Mutating a helical minibinder against a bacterial DNA repair ATPase

The target is a bacterial protein annotated as a DNA repair ATPase, and the chain used here may be a single domain of it. The binding site lies mostly on helices and is rich in glutamate and aspartate, with a nonpolar patch around a short loop.

The target sequence is MRLMAMALLACALTACSSAYYSTMEKFGFEKRDILVDRVDAARESQTEAQEQFRSALERLDELLDFDGGELEARYNALNEDYQDSKAAAQDVRDRIAAIDDVAQDLFDEWNDELGEYSNDNLRRDSERRLRETERRYASMLQTMQRAADTMQPVLDRLQDNVLYLKHNLNAAAVDAIRGEYQQLRADVDALMANMEKAISDSQQFIDQIRRAQ

The starting binder, 70 residues long, is NKKTREQKLFRLAYEKRKLTNKMARALAQMFKFRKKGGKFMKRYYEYKAKYFIYLKAYIIADIIYEALAQ

Modelled complex:
Amino acid sequence: MRLMAMALLACALTACSSAYYSTMEKFGFEKRDILVDRVDAARESQTEAQEQFRSALERLDELLDFDGGELEARYNALNEDYQDSKAAAQDVRDRIAAIDDVAQDLFDEWNDELGEYSNDNLRRDSERRLRETERRYASMLQTMQRAADTMQPVLDRLQDNVLYLKHNLNAAAVDAIRGEYQQLRADVDALMANMEKAISDSQQFIDQIRRAQ
Amino acid sequence: NKKTREQKLFRLAYEKRKLTNKMARALAQMFKFRKKGGKFMKRYYEYKAKYFIYLKAYIIADIIYEALAQ
């Protein structure tokens, strides 16, 4: 058992999806279980990204509120949070990408299995459940992708502020970027709302898949 | 039955691994927000609570795993 769990982790790095799913299925894990785990991982990364983007906005606010001392320390804190925000955003994108692989394979398998029913009432019920699951999945994935797309304008604004301050770390440069703060705050607020919906839709999808069992 | 037992053991091992990963992520977030300090200590305590929730779940899964493995 332990060797197979470690083999599954190694396979995730190098193996094709089909070999990975076959291995998991031999030990009682279905594609549905893997899908739930990957959606949950993506939801988790979005929660972490929310906290990180809020931290970065707070660091910028503290920098803009400096009163003559510690500007370099405030810049270093902002730059660190910008780097952390970049990493969190990449993790969100990576985890969203991992969902669609298993989802498409699950839906293809489920659809192919519809032809194996001899009971037409069960086949029609299963097909109805498949189509509803596909619709809910597409809706959830869309909200995740929308949240991920919203991250880039925020990262671009944070980057511009960090780069500008890097070469102009003085009160005049802080004053120059202060005028852009309201737009950045608005962009972060929109991102938080989009991430909140993606987190909620992800949890609802997980709950629906678990109830269908 | 033997097949069901083997599947339960594998599911428990998989769940234990997943919980270990969640604990590691919570720990990383805890240390990040502790380093930031100040108002970020609220986030530190939130991730600390998550860590201990995952730890308790891990311990329960481990106890059940060892009982079934005998």
């Amino acid at each position: 058992m332990r060797l197979m769990a470690m083999a599954l982790l190694a396979c995730a790095l190098t193996a094709c999806s089909s070999a990975y799913y076959s291995t998991m299925e031999k030990f009682g894990f279905e594609k549905r279980d893997i899908l739930v785990d990957r959606v949950d991982a993506a939801r988790e990364s979005q929660t972490e990204a929310q906290e990180q983007f809020r931290s970065a906005l707070e660091r910028l606010d503290e920098l803009l509120d400096f009163d003559g001392g510690e500007l370099e320390a405030r810049y270093n804190a902002l730059n660190e949070d910008y780097q952390d925000s970049k990493a969190a955003a990449q993790d969100v994108r990576d985890r969203i990408a991992a969902i669609d692989d298993v989802a498409q394979d699950l839906f293809d398998e489920w659809n192919d299995e519809l032809g194996e029913y001899s009971n037409d009432n069960l086949r029609r019920d299963s097909e109805r459940r498949l189509r509803e699951t596909e619709r809910r999945y597409a809706s959830m994935l869309q909200t995740m992708q929308r949240a991920a797309d919203t991250m880039q304008p925020v990262l671009d604004r944070l980057q511009d502020n960090v780069l500008y301050l890097k070469h102009n770390l003085n009160a005049a440069a802080v004053d120059a970027i202060r005028g852009e703060y309201q737009q950045l705050r608005a962009d972060v607020d929109a991102l938080m709302a989009n991430m909140e919906k993606a987190i909620s839709d992800s949890q609802q999808f997980i709950d629906q898949i678990r109830r269908a069992q | 039955n033997k097949k069901t037992r083997e599947q339960k053991l594998f599911r428990l091992a998989y769940e234990k691994r997943k919980l270990t990963n969640k604990m590691a992520r919570a720990l990383a977030q805890m240390f990040k927000f502790r380093k930031k300090g100040g108002k970020f200590m609220k986030r530190y305590y939130e991730y600390k609570a998550k860590y201990f929730i995952y730890l308790k779940a891990y311990i329960i899964a481990d106890i059940i795993y060892e009982a079934l493995a005998q």

All structures and binding effects described here are predicted by computation, not measured in the laboratory. Each variant carries one or two mutations in the binder and is compared with the reference, the best design so far, which is initially the starting binder.

Mutating glutamine 7 to arginine and arginine 11 to serine yields a looser predicted binder. In the reference, Gln7 grazes the target's Phe27 and Gly28, while Arg11 hydrogen-bonds to the Gly28 backbone, rests on Phe29 and pairs with Asp33. Serine is probably too short to do the same, but the variant has no reliable pose and neither mutation is tested alone.

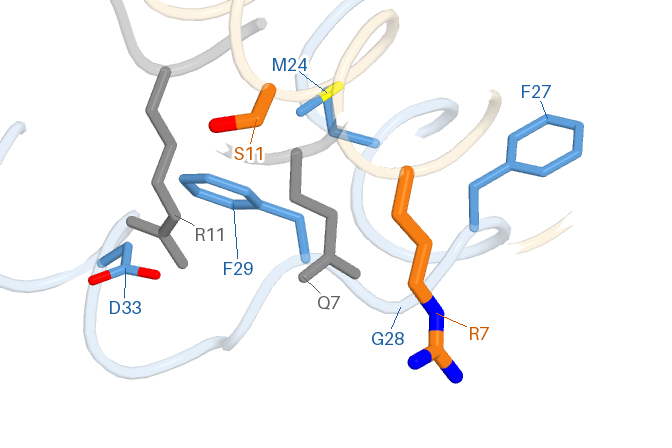
Arginine 11 to serine and glutamine 7 to arginine near the target's Phe27, Gly28, Phe29 and Asp33, with old side chains gray, new ones orange and target residues blue. Here and below, any dashes link polar atoms that lie close in one sampled model; only those that persist from model to model count as bonds in the text.

Changing tyrosine 14 to glutamate and lysine 18 to alanine gives a binder predicted to grip far less firmly. Tyr14 covers the target's Met24 and Phe29, and both original residues bond to its Asp37. No dependable pose emerges, plausibly because an acid now faces Asp37 just as its positive partner disappears.

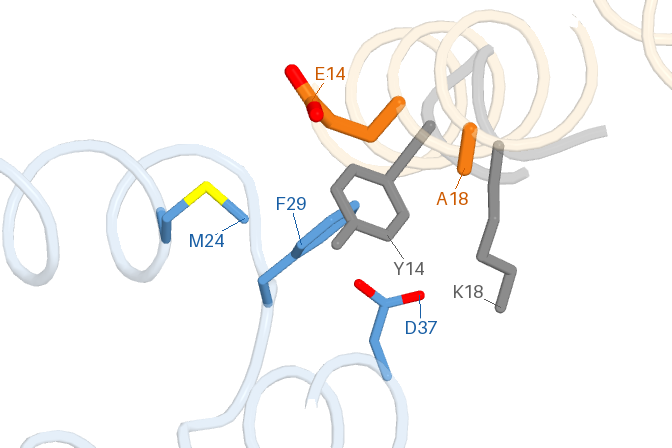
Tyrosine 14 to glutamate and lysine 18 to alanine, with the target's Met24, Phe29 and Asp37.

With lysine 16 changed to methionine, the modelled complex appears as stable as the reference. Lys16 has no lasting contact, and methionine only brushes the target's Arg2. The reference keeps its lysine.

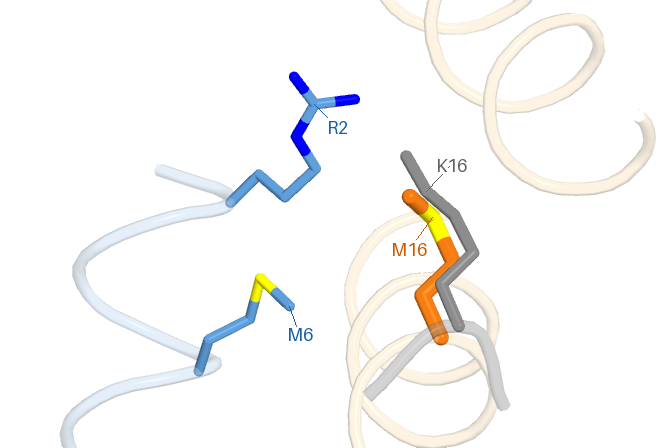
Lysine 16 to methionine, with the target's Arg2 and Met6.

A binder carrying arginine 17 to tyrosine is predicted to perform like the reference. Where arginine makes no steady contact, the ring lies against the target's Leu9 and Leu13, and other binder residues touch the target's N-terminal segment. However, the binder's Lys22 loses its salt bridge to the target's Glu44. Gains and losses may cancel, and the mutation is not kept.

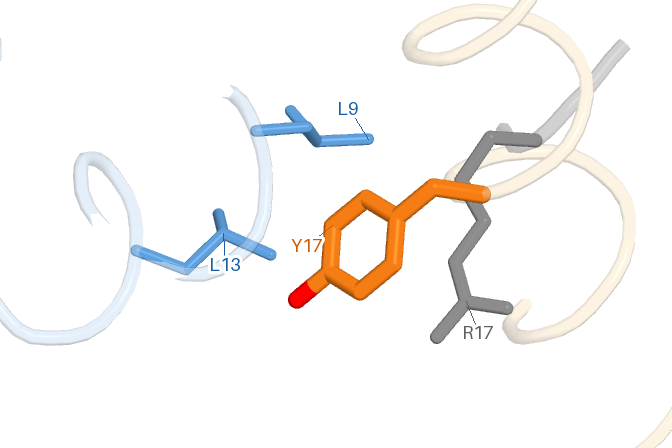
Arginine 17 to tyrosine, with the target's Leu9 and Leu13.

When lysine 18 is changed to phenylalanine, the predicted complex is much weaker. Lys18 forms a salt bridge with the target's Asp37, which a bulky, uncharged ring cannot replace, and the variant finds no convincing pose. This single mutation suggests that losing the lysine also contributes to the earlier result with alanine.

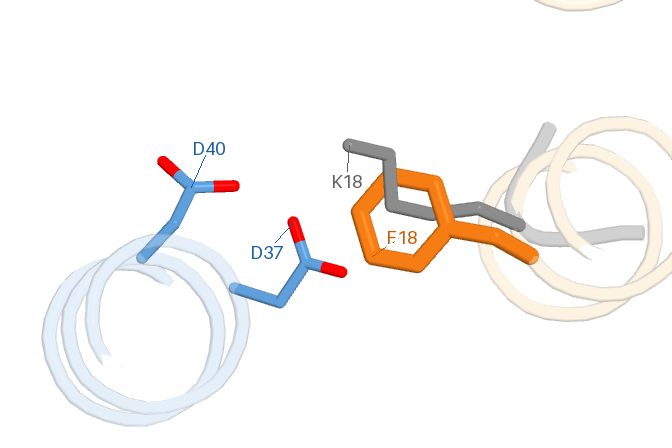
Lysine 18 to phenylalanine, with the target's Asp37 and Asp40.

Mutating lysine 36 to leucine and tyrosine 47 to glutamine yields a far looser predicted binder, with no settled pose. Lys36 hydrogen-bonds to the target's Ser55, lies against Arg59 and pairs with Asp81, whereas the binder's Tyr47 only skims the target's Thr47, Glu48 and Glu51. Losing the lysine's polar bonds is the likelier cause, though the two effects are not separated.

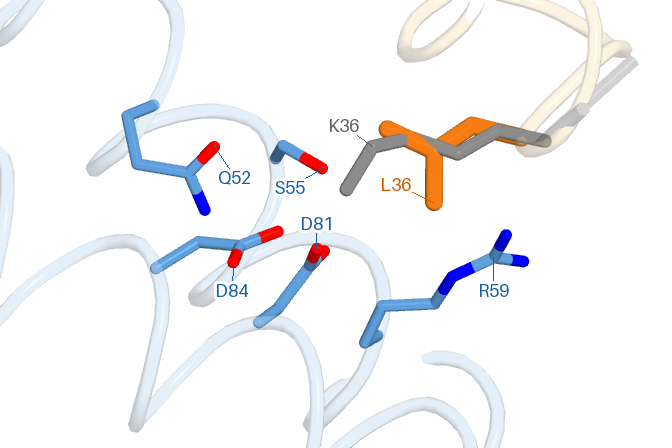
Lysine 36 to leucine, laid onto the reference pose, with the target's Ser55, Arg59, Asp81 and Asp84.

Changing glutamine 29 to histidine gives a binder expected to grip just as firmly. The ring sits more fully against the target's Glu48 than glutamine does, but adds no salt bridge or hydrogen bond. Glutamine stays.

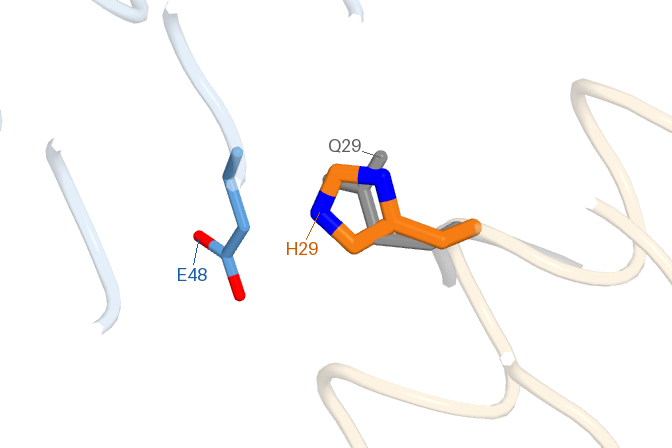
Glutamine 29 to histidine, with the target's Glu48.

With arginine 25 changed to lysine, the modelled complex appears far less stable. Arg25 bridges the target's Glu44, Glu48 and Asp91, despite the like charge of Arg95 nearby. Lysine preserves the charge, yet gives no reliable pose. The site therefore seems to need arginine's longer reach and broad guanidinium group, which can engage several carboxylates at once.

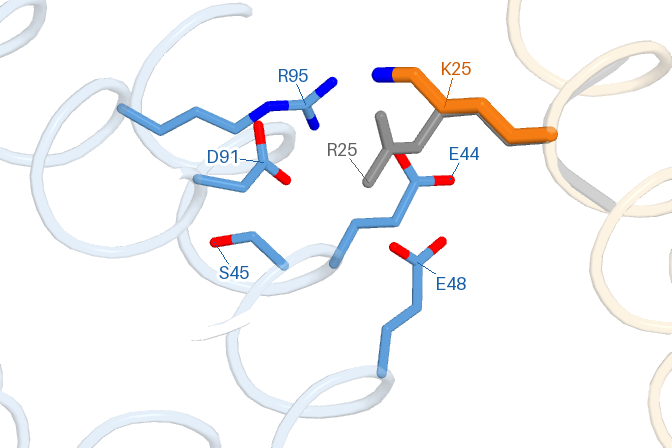
Arginine 25 to lysine, laid onto the reference pose, with the target's Glu44, Glu48, Asp91 and Arg95.

A binder carrying lysine 36 to glutamate and lysine 50 to valine is predicted to underperform the reference badly. The binder's Lys50 hardly reaches the target's Thr47, but the reversal at position 36 puts an acid where lysine pairs with the target's Asp81. Repulsion could explain why no clear pose forms, although the valine may contribute.

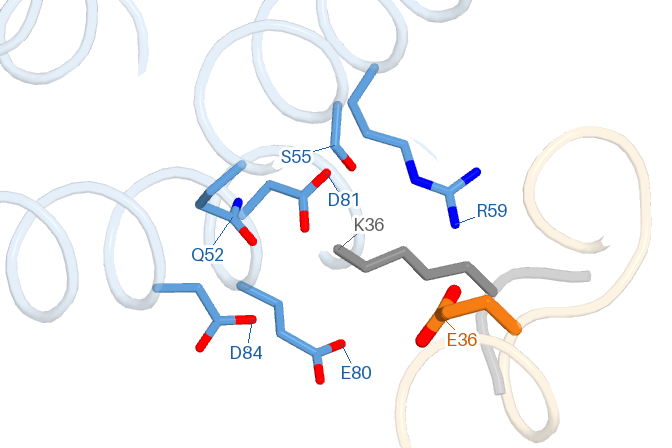
Lysine 36 to glutamate, laid onto the reference pose, with the target's Glu80, Asp81 and Asp84.

When arginine 25 becomes isoleucine and tyrosine 54 becomes valine, the predicted complex is weaker and its pose uncertain. Isoleucine cannot form the arginine's salt bridges, while Tyr54 has only a glancing contact with the target's Glu44 to lose. The contacts do not explain why this drop is smaller than with lysine at position 25.

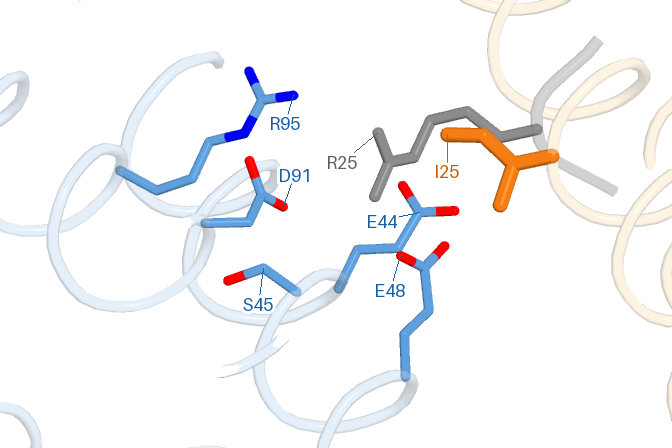
Arginine 25 to isoleucine, with the target's Glu44, Glu48, Asp91 and Arg95.

Mutating arginine 25 to lysine and lysine 35 to threonine yields a much looser predicted binder, again without a dependable pose. Threonine gives up Lys35's salt bridge to the target's Glu80. Since lysine at position 25 causes a large loss by itself, the variant says little about position 35.

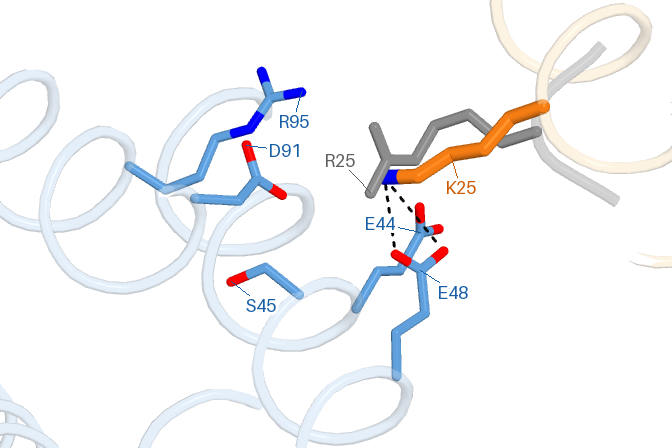
Arginine 25 to lysine, with the target's Glu44, Ser45, Glu48 and Asp91.

Changing arginine 43 to tyrosine gives a binder predicted to grip more firmly. Arg43 pairs with the target's Glu51 but also lies close to its positive Arg54. Tyrosine still rests on Glu51 without that repulsion, and the binder's Tyr47 gains a hydrogen bond to the same glutamate. These changes apparently outweigh the lost salt bridge, and the variant becomes the reference.

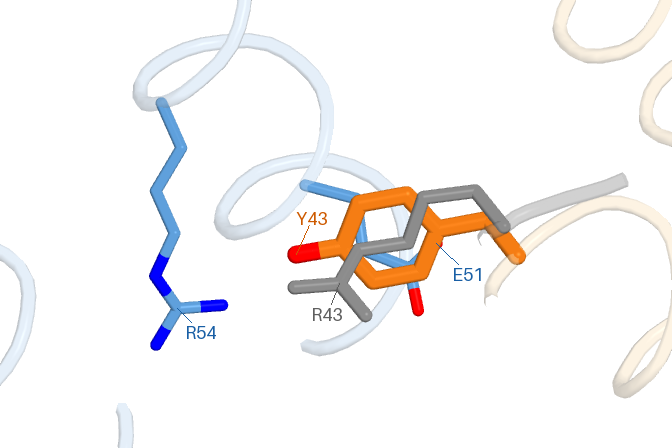
Arginine 43 to tyrosine, with the target's Glu51 and Arg54.

With tyrosine 14 changed to valine and phenylalanine 40 to threonine, the modelled complex appears as stable as the reference. Val14 keeps contact with the target's Phe29 but not Met24 or Asp37, and Thr40 keeps the target's Ser55 but not Glu58. Neither ring seems essential, unless the mutations offset each other. They are not carried forward.

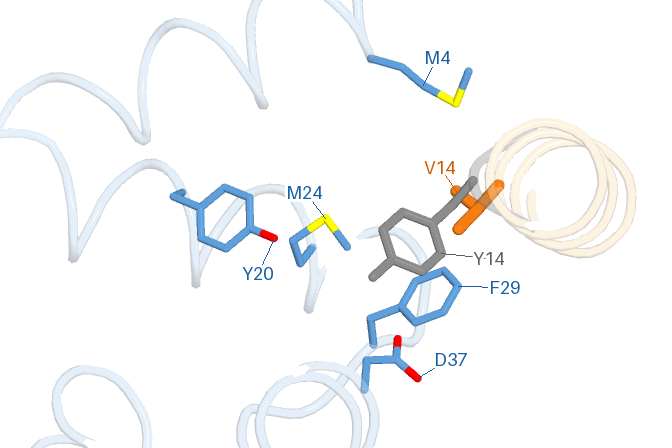
Tyrosine 14 to valine, with the target's Met24, Phe29 and Asp37.

A binder carrying phenylalanine 40 to asparagine and glutamate 46 to lysine is predicted to outperform the reference. Asn40 hydrogen-bonds to the target's Ser55, replacing the ring's packing against Ser55 and Glu58. At position 46, an acid unfavorably close to the target's Glu51 becomes its salt-bridge partner. Either change could help on this polar surface, and both enter the reference.

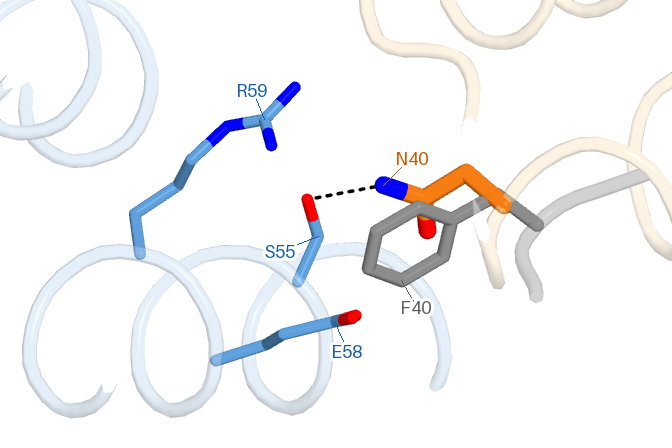
Phenylalanine 40 to asparagine, with the target's Ser55, Glu58 and Arg59.

When alanine 28 is changed to lysine, the predicted complex is no different. Neither side chain makes steady contact, which suggests that extra positive charge does little without a partner. Alanine is retained.

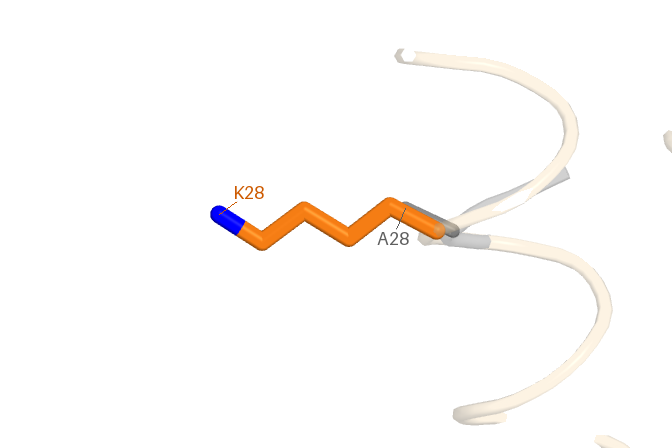
Alanine 28 to lysine, with no target residue close enough to be drawn.

Mutating lysine 32 to glutamate and asparagine 40 to glycine yields a far looser predicted binder with no trustworthy pose. The original residues hydrogen-bond to the target's Gln52 and Ser55, respectively. Glutamate brings negative charge toward an acidic surface, and glycine may loosen the binder's second helix, so either could be responsible.

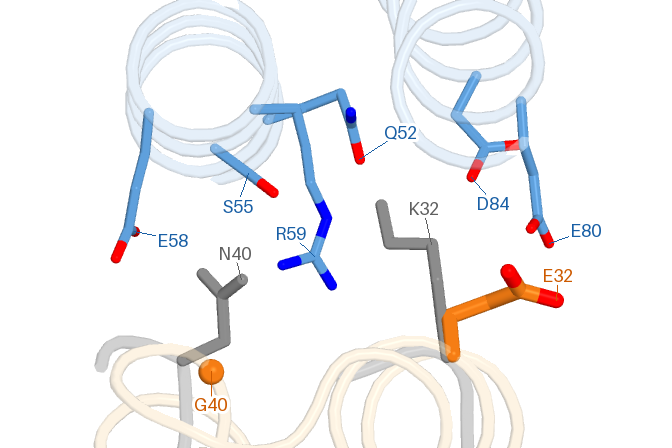
Asparagine 40 to glycine and lysine 32 to glutamate, laid onto the reference pose, with the target's Gln52, Ser55, Glu58 and Glu80.

Changing asparagine 21 to aspartate and phenylalanine 33 to tryptophan gives a binder predicted to grip more firmly. Phe33 rests on the target's Glu51, whereas the larger indole also covers Gln52 and Ser55. The binder's Arg25 and Tyr47 gain packing too, although its Asn40 loses the bond to Ser55 and its Lys39 no longer packs against the target's Glu58. Position 21 has no steady contact before or after, so tryptophan is the more likely, though unproven, source of the gain. Both mutations are kept.

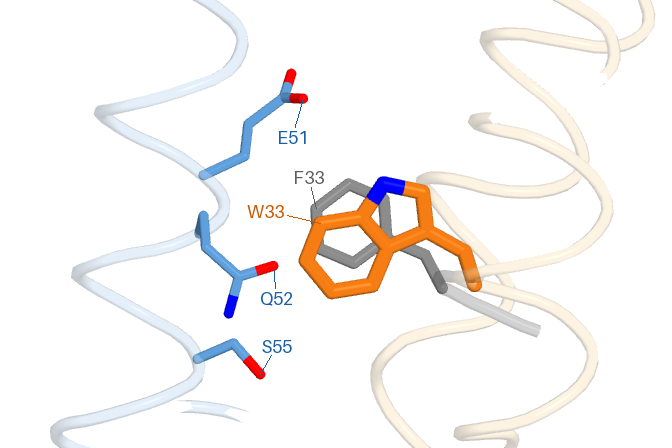
Phenylalanine 33 to tryptophan, with the target's Glu51, Gln52 and Ser55.

With lysine 16 changed to methionine and leucine 55 to lysine, the modelled complex appears far less stable and has no clear pose. Neither original residue holds the target, so contacts do not explain the loss. Methionine 16 alone is neutral in the starting binder, which points toward Leu55, perhaps as a support for the binder's own fold.

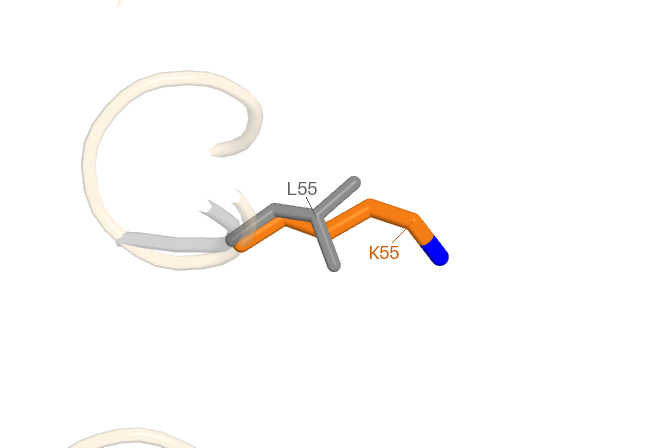
Leucine 55 to lysine, laid onto the reference pose, with no target residue close enough to be drawn.

The best design thus differs from the start by Asp21, Trp33, Asn40, Tyr43 and Lys46. It is predicted to bind far better than the starting binder, with a confidently modelled interface.

Its sequence is NKKTREQKLFRLAYEKRKLTDKMARALAQMFKWRKKGGKNMKYYYKYKAKYFIYLKAYIIADIIYEALAQ

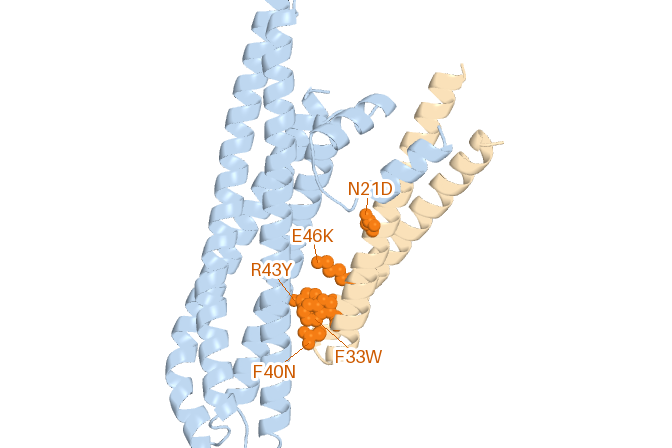
The final complex, with the target pale blue, the binder pale orange and side chains that differ from the start as orange spheres.

For this target, the predictions favor positive side chains placed against particular acids. The clearest cases are the binder's Arg25, which reaches the target's Glu44, Glu48 and Asp91, and Lys18, which pairs with Asp37. Paired mutations also support keeping Lys36, beside the target's Asp81 and Asp84, and Lys32, at its Gln52. Around the target's Glu51, the favored arrangement is tryptophan at binder position 33, tyrosines at 43 and 47, and lysine at 46. The binder's Phe10, Arg11 and Tyr14 cover the target's nonpolar patch near Phe29, although position 14 appears to tolerate valine and position 40 can be small and polar.

The same predictions argue against replacing Arg25, even with lysine, and against positive charge beside the target's Arg54. With less certainty, they disfavor acids at binder positions 14, 32 and 36, glycine at 40, and charge in place of Leu55.